Client: The target is the Mth938 domain-containing protein from Bos taurus.

Target sequence: MSSPEIASLSWGQMKVQGSTKIYKDCKVWPGGSRDWDWRETGTEHSPGVQPADVEEVVEKGVQILVIGRGMSEALKVPPSTVEYLKKKGIDVRVLQTEQAVKEYNALATQGIRVGGVFHSTC

Starting nanobody: QVQLVETGGGLVQPGGSLRLSCTASGFTFIFYYMNWVRQAPGKGLEWLSGITWLGSNTYYVDSVKGRFTISRDNAKNTLYLQMNSLQPDDTAVYFCARARGFREGTVEGFDYWGQGTQVTVSS

Predicted complex (target, then binder):
Amino acid sequence: MSSPEIASLSWGQMKVQGSTKIYKDCKVWPGGSRDWDWRETGTEHSPGVQPADVEEVVEKGVQILVIGRGMSEALKVPPSTVEYLKKKGIDVRVLQTEQAVKEYNALATQGIRVGGVFHSTC
Amino acid sequence: QVQLVETGGGLVQPGGSLRLSCTASGFTFIFYYMNWVRQAPGKGLEWLSGITWLGSNTYYVDSVKGRFTISRDNAKNTLYLQMNSLQPDDTAVYFCARARGFREGTVEGFDYWGQGTQVTVSS
């Protein structure tokens, strides 16, 4: 399964190829996407993205995980989440969400099994 | 055709340093998790180190941690192993090998290997 491209991004809205949904927060993996619902893990902007937030994408089998930390970079990514990804052998890219989408799409277009979690508001 | 070519081996005194290179051709280098493996005289293959596709993570067998450093230059299609504080026990043929997916501590699942380069650590 190939990584779907992110078709569009604006404040609070993301579209992913192959999905009819408009996401605010989004998980993407080779072959799929869904809402990233912070209530499932109890995530807040600080201390930020938890291992539990990326676990589903990791289990889909990705080489690289891109984290979009918000349009204003308000979402933190603590060292514990980076360490979790390292233990799984996954390259991680933590970027402002516009930059994260650009890098994600470039990797997906090259045929790399890239996944991501993206925050499209603050 | 796929090629992996190791260079940089040689004779060095105990405590010395060597830098190995592995030049890749015939495939898209960034698609592969890259590894170093060695085989000492009369011994089996020993996985030493691996590096993820973009190089953000590196992994080592305990016996080389702190002495060896793996790196890759994706623009040059080249994998490196910097070896410091070499000991006689490091005498071996050193191979680079590619894998499609992440693995640590195993020599299984490598689909192409280089020819190897000899490292000899001797007084």

Consultant: All the structures and binding effects we discuss are computed predictions, not measurements.

Client: What does the nanobody swap Tyr59→Trp in CDR2 do?

Consultant: It is expected to hurt badly. Tyr59 rests against target Lys86 and hydrogen-bonds to its backbone. With tryptophan, the binder has no reliable placement, perhaps because the larger ring cannot reproduce that fit. The starting design remains the parent, the best so far, on which the next swap is made.

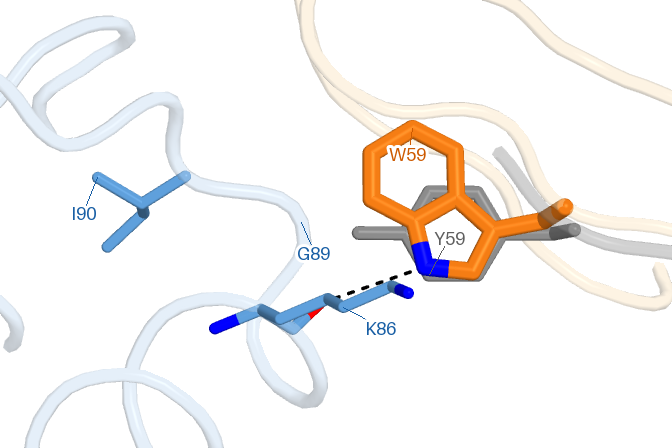
Tyr59→Trp near target Lys86, Gly89 and Ile90, with the old side chain gray, the new one orange and target residues blue. Here and below, any dashes link polar atoms that lie close in one sampled model; the description keeps to bonds found in a majority of the models.

Client: And Leu54→Asn, in the same loop?

Consultant: This design is predicted to bind far more weakly. Leu54 lies against target Ile64, Asp91 and Arg93, and its backbone hydrogen-bonds to Asp91. Asparagine leaves the binding mode uncertain. It is similar in size but polar, which suggests that this spot needs a hydrophobic side chain. Leucine stays.

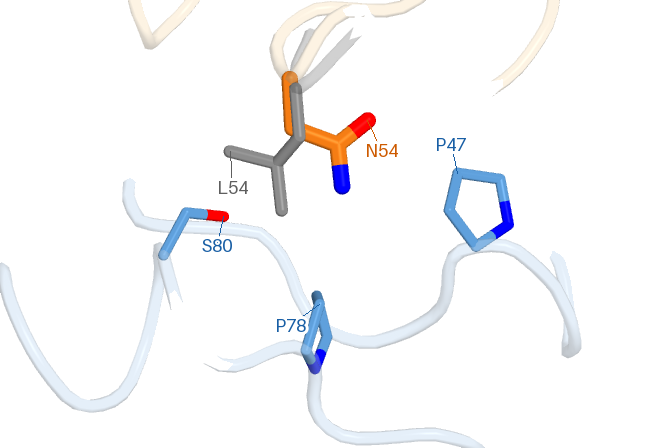
Leu54→Asn, with the old binder laid onto the new pose and target Pro47, Pro78 and Ser80 drawn.

Client: What about Trp53→Pro, next door?

Consultant: It is expected to enhance affinity greatly, and this design becomes the parent. Proline keeps tryptophan's contact with target Gln63 but, lacking an amide hydrogen, loses the backbone bond to Asp91. Meanwhile, binder Phe31 gains a backbone hydrogen bond to Gln63, and binder Tyr33 meets Gln63 and bonds to the backbone of target Gly89. Removing the bulky ring may let CDR1 settle closer.

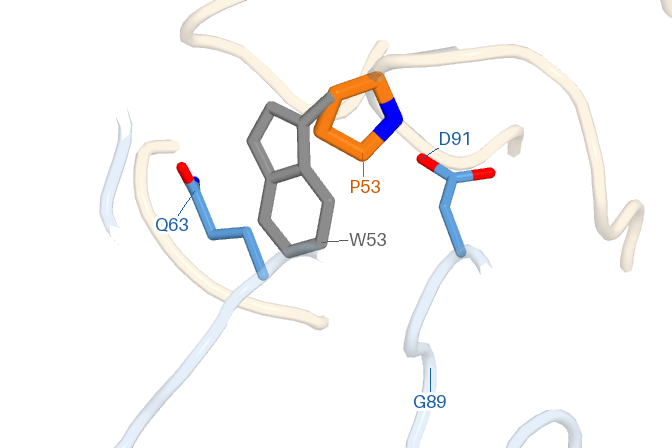
Trp53→Pro with target Gln63, Gly89 and Asp91.

Client: How does Phe31→Arg in CDR1 fare?

Consultant: It is computed to be favorable and is carried forward. Arginine retains the backbone bond to target Gln63 while giving up phenylalanine's packing against Gln110, Gly111 and Ile112. The contacts don't explain the gain, though arginine generally tolerates exposure to water better.

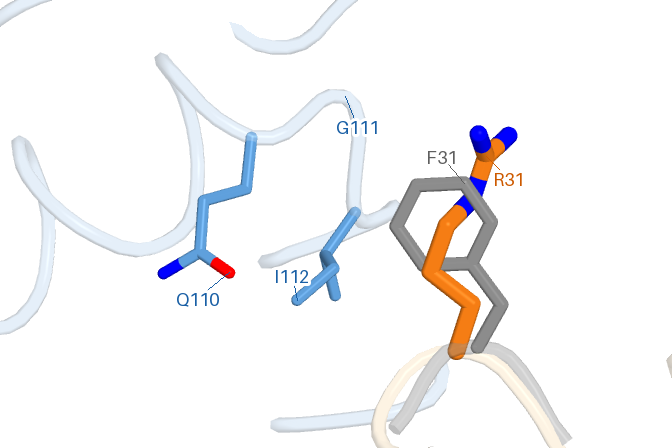
Phe31→Arg with target Gln110, Gly111 and Ile112.

Client: What happens with Thr58→Trp in CDR2?

Consultant: Predicted binding is about the same, so the parent stands. Either residue only grazes target Lys86. Binder Arg31 picks up a hydrogen bond to the backbone of target Gln110, with no evident benefit.

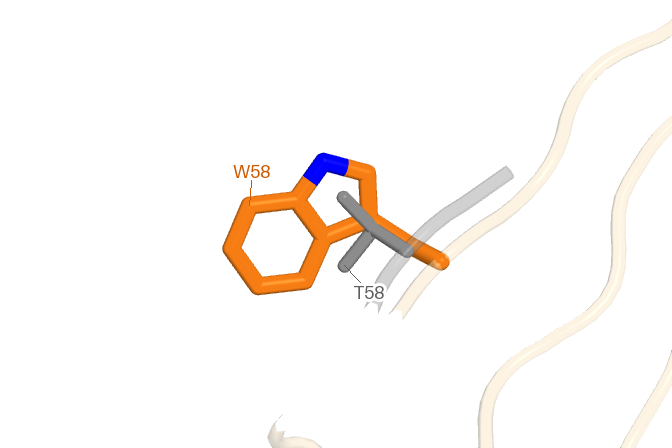
Thr58→Trp, with no target residue close enough to draw.

Client: Back at position 53, what about Pro53→Leu?

Consultant: That design is predicted to bind more tightly and takes over as parent. In the outgoing parent, proline just brushes target Asp91. Leucine restores the backbone hydrogen bond there and fits against Gln63 and Ile64. Binder Leu54 also reaches target Leu107, and binder Ser56 bonds to the backbone of target Val92, although Arg31 loses its bond to Gln63. Leucine plausibly offers both hydrophobic packing and a free backbone amide without tryptophan's bulk.

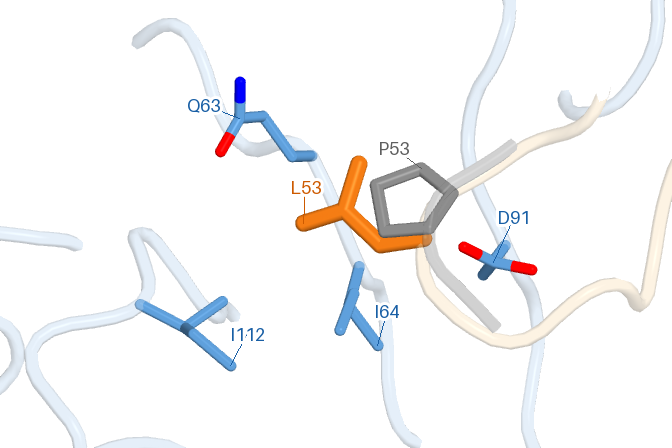
Pro53→Leu with target Gln63, Ile64, Asp91 and Ile112.

Client: And Leu53→Lys?

Consultant: Lysine is expected to reduce affinity sharply, so it is dropped. Leucine's contacts with target Gln63, Ile64 and Asp91 give way to a complex that cannot be modelled with confidence. Burying a charge beside Ile64 is a likely cost.

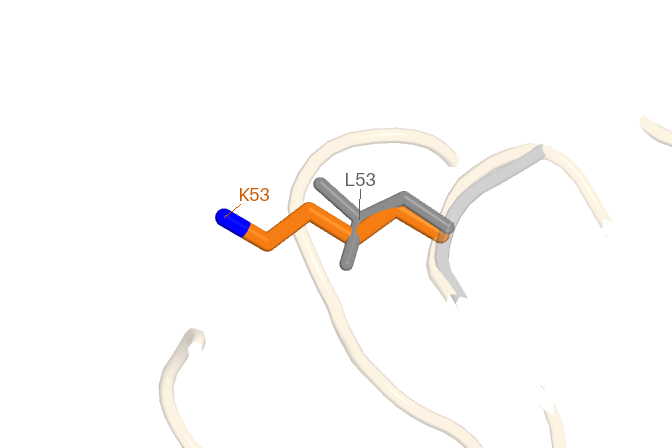
Leu53→Lys, with the old binder laid onto the new pose and no target residue near enough to draw.

Client: What does Leu53→Arg give?

Consultant: It is predicted to bind far worse, and Leu53 stays. No dependable arrangement replaces leucine's fit against target Gln63 and Ile64. Although the acidic Asp91 is close, this spot apparently does not suit a long, positive side chain.

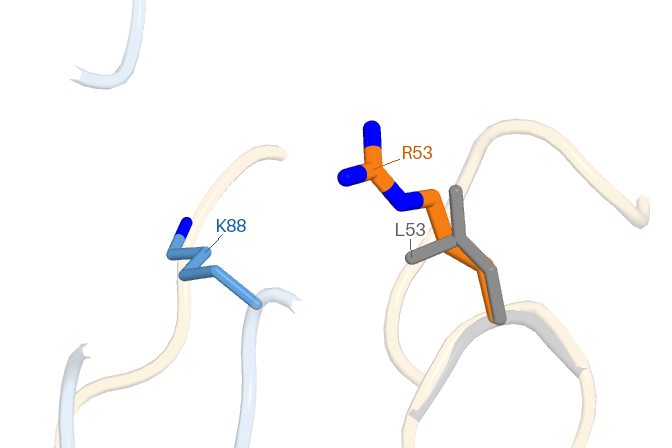
Leu53→Arg, with the old binder laid onto the new pose and target Lys88 drawn.

Client: How about Ile30→Tyr in CDR1?

Consultant: The swap is computed to be unfavorable and is not kept. Isoleucine touches target Ile112; tyrosine touches Gln110 too, and binder Arg31 gains contact with target Gly111. However, binder Leu53 loses target Ile64, and Leu54 loses target Leu107. The extra CDR1 contact may come at the expense of more valuable CDR2 packing.

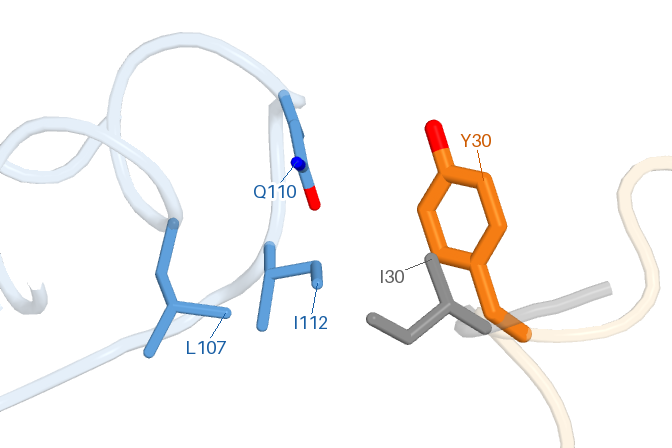
Ile30→Tyr with target Leu107, Gln110 and Ile112.

Client: What comes of Ser56→Leu in CDR2?

Consultant: It is expected to help, and this design is the new parent. Leucine keeps the packing and backbone bond to target Asp91 but gives up serine's other hydrogen bonds, to Asp91 and the Val92 backbone. Binder Gly55 also loses its bond to Asp91, and Leu54 its contact with target Leu107. In exchange, binder Asn57 bonds to Asp91 through both backbone and side chain. The gain may come from this rearranged network.

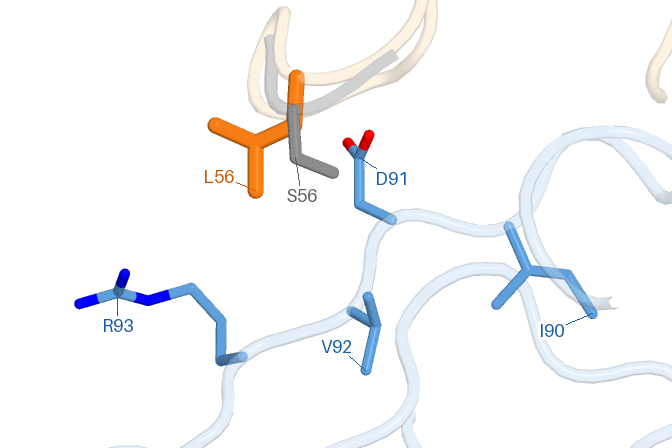
Ser56→Leu with target Ile90, Asp91, Val92 and Arg93.

Client: And Leu54→Tyr?

Consultant: This one is predicted to bind much more weakly, so the parent is unchanged. Tyrosine still touches target Ile64, reaches Leu107 and Ile112, and hydrogen-bonds to Gln110, but it leaves Asp91 and Arg93. Binder Arg31 and Tyr33 gain contacts, while Ile30 and Thr52 lose some and Leu53 loses its backbone bond to Asp91. The ring seems to draw the loop away from that aspartate.

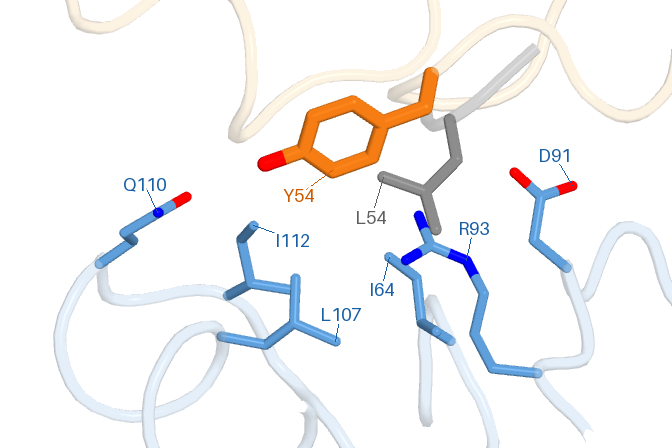
Leu54→Tyr with target Ile64, Asp91, Arg93, Leu107, Gln110 and Ile112.

Client: What about Gly101→Arg in CDR3?

Consultant: It is computed to be roughly neutral and is not carried forward. Neither residue makes lasting contact with the target, which probably explains why the added size and charge matter so little.

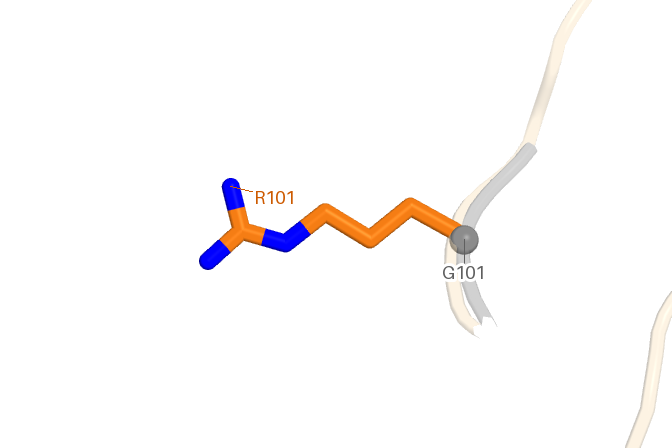
Gly101→Arg, with no target residue close enough to draw.

Client: How does Leu56→Ile compare?

Consultant: It is predicted to bind worse, so leucine remains. Both isomers lie against target Asp91 and bond to it through the backbone, but with isoleucine, binder Leu53 loses its own bond to Asp91. Branching next to the backbone may distort the loop.

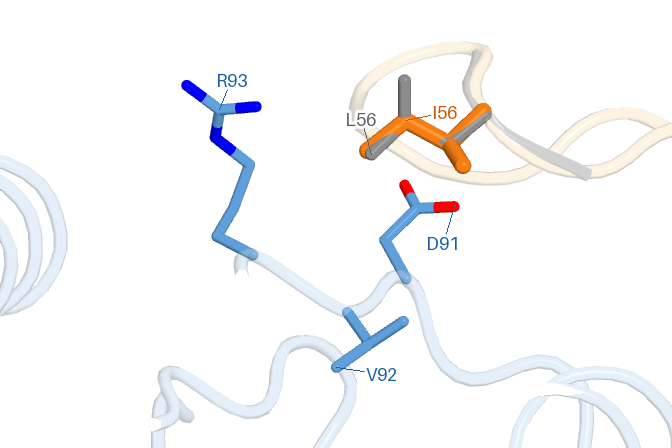
Leu56→Ile with target Asp91, Val92 and Arg93.

Client: What does Leu54→Phe do?

Consultant: Phenylalanine is expected to reduce affinity and is set aside. Like tyrosine, it keeps target Ile64 and trades Asp91 and Arg93 for Leu107 and Ile112. Binder Arg31 and Tyr59 gain contacts, while Ile30, Thr52 and Leu53 lose some packing. Here Leu53 does not lose its bond to Asp91, possibly why the penalty is milder than tyrosine's.

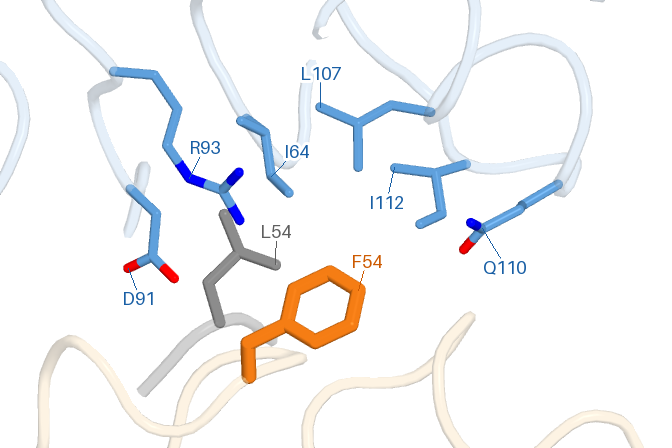
Leu54→Phe with target Ile64, Asp91, Arg93, Leu107, Gln110 and Ile112.

Client: And Asn57→Arg, also in CDR2?

Consultant: That is computed to be strongly unfavorable, and Asn57 is retained. Asparagine touches target Lys86 and hydrogen-bonds to Asp91 and the Ile90 backbone. With arginine, no convincing docked structure emerges. It may be too long for that network, and its charge could be repelled by Lys86.

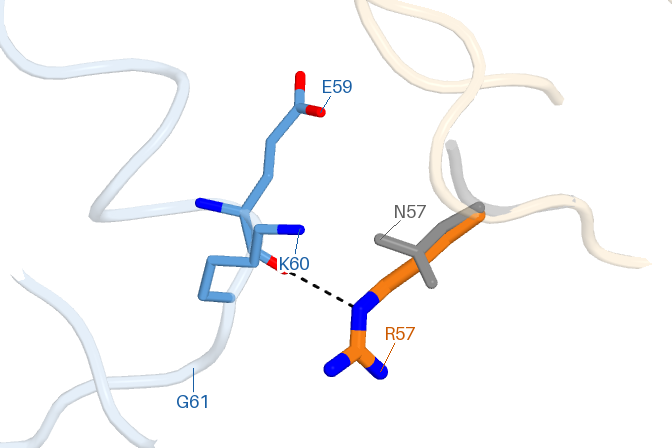
Asn57→Arg, with the old binder laid onto the new pose and target Glu59, Lys60 and Gly61 drawn.

Client: How does Tyr33→Gln in CDR1 turn out?

Consultant: It is expected to hurt a great deal, so tyrosine stays. Tyr33 leans on target Gln63 and bonds to the Gly89 backbone, whereas glutamine holds no stable contact. Binder Tyr59 also loses its packing with target Lys86, and binder Arg100 its backbone bond to Gln63. The rigid ring may brace the wider interface.

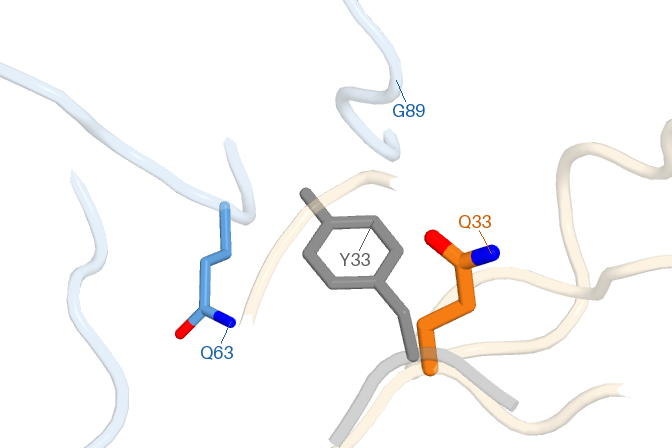
Tyr33→Gln with target Gln63 and Gly89.

Client: What about Leu56→Phe?

Consultant: The design is predicted to bind more weakly, and the parent stands. Phenylalanine preserves the contacts with target Asp91 and adds Arg93, but binder Ile30 loses target Ile112. The larger ring might shift the binder enough to loosen CDR1.

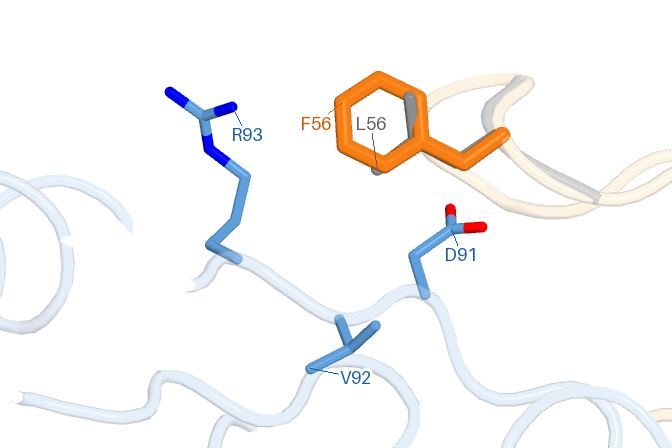
Leu56→Phe with target Asp91, Val92 and Arg93.

Client: Which design ranks highest overall?

Consultant: The one carrying Phe31→Arg, Trp53→Leu and Ser56→Leu. It is predicted to bind far better than the start, with a confidently modelled interface.

Its sequence: QVQLVETGGGLVQPGGSLRLSCTASGFTFIRYYMNWVRQAPGKGLEWLSGITLLGLNTYYVDSVKGRFTISRDNAKNTLYLQMNSLQPDDTAVYFCARARGFREGTVEGFDYWGQGTQVTVSS

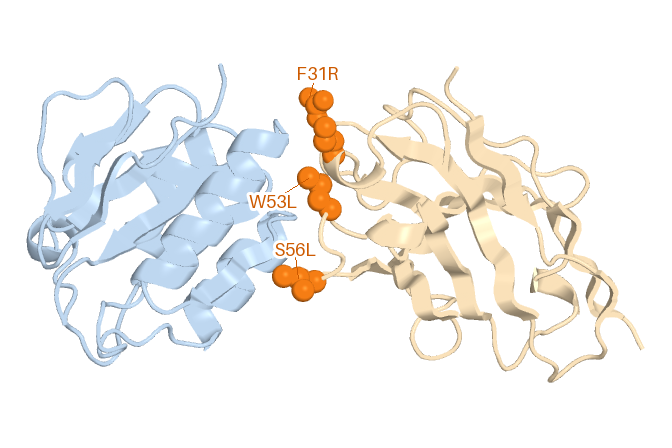
The whole final complex, with the target pale blue, the binder pale orange and side chains that differ from the start as orange spheres.

Client: So what does this target want from a binder?

Consultant: The predictions favor a CDR2 loop gathered around target Asp91, hydrogen-bonding to it through the short polar side chains of Thr52 and Asn57 and the backbone at 53, 54, 56 and 57. Leucine is the best residue tried at binder positions 53, 54 and 56, with the first two covering target Ile64.

Around that core, they favor tyrosines that both pack and bond to the target backbone: Tyr33 at Gln63 and Gly89, and Tyr59 at Lys86. Binder Ile30 meets target Ile112, and binder Phe102, never varied, meets target Lys88 and Gly89. Arginine is preferred to phenylalanine at 31, while the swaps at 58 and 101 make little difference.

They argue against positive charge at 53 or 57, tryptophan at 53 or 59, asparagine at 54, glutamine at 33 and isoleucine at 56. Aromatic rings at 30, 54 and 56 are also disfavored: each reaches new target residues, but costs contacts elsewhere in the interface.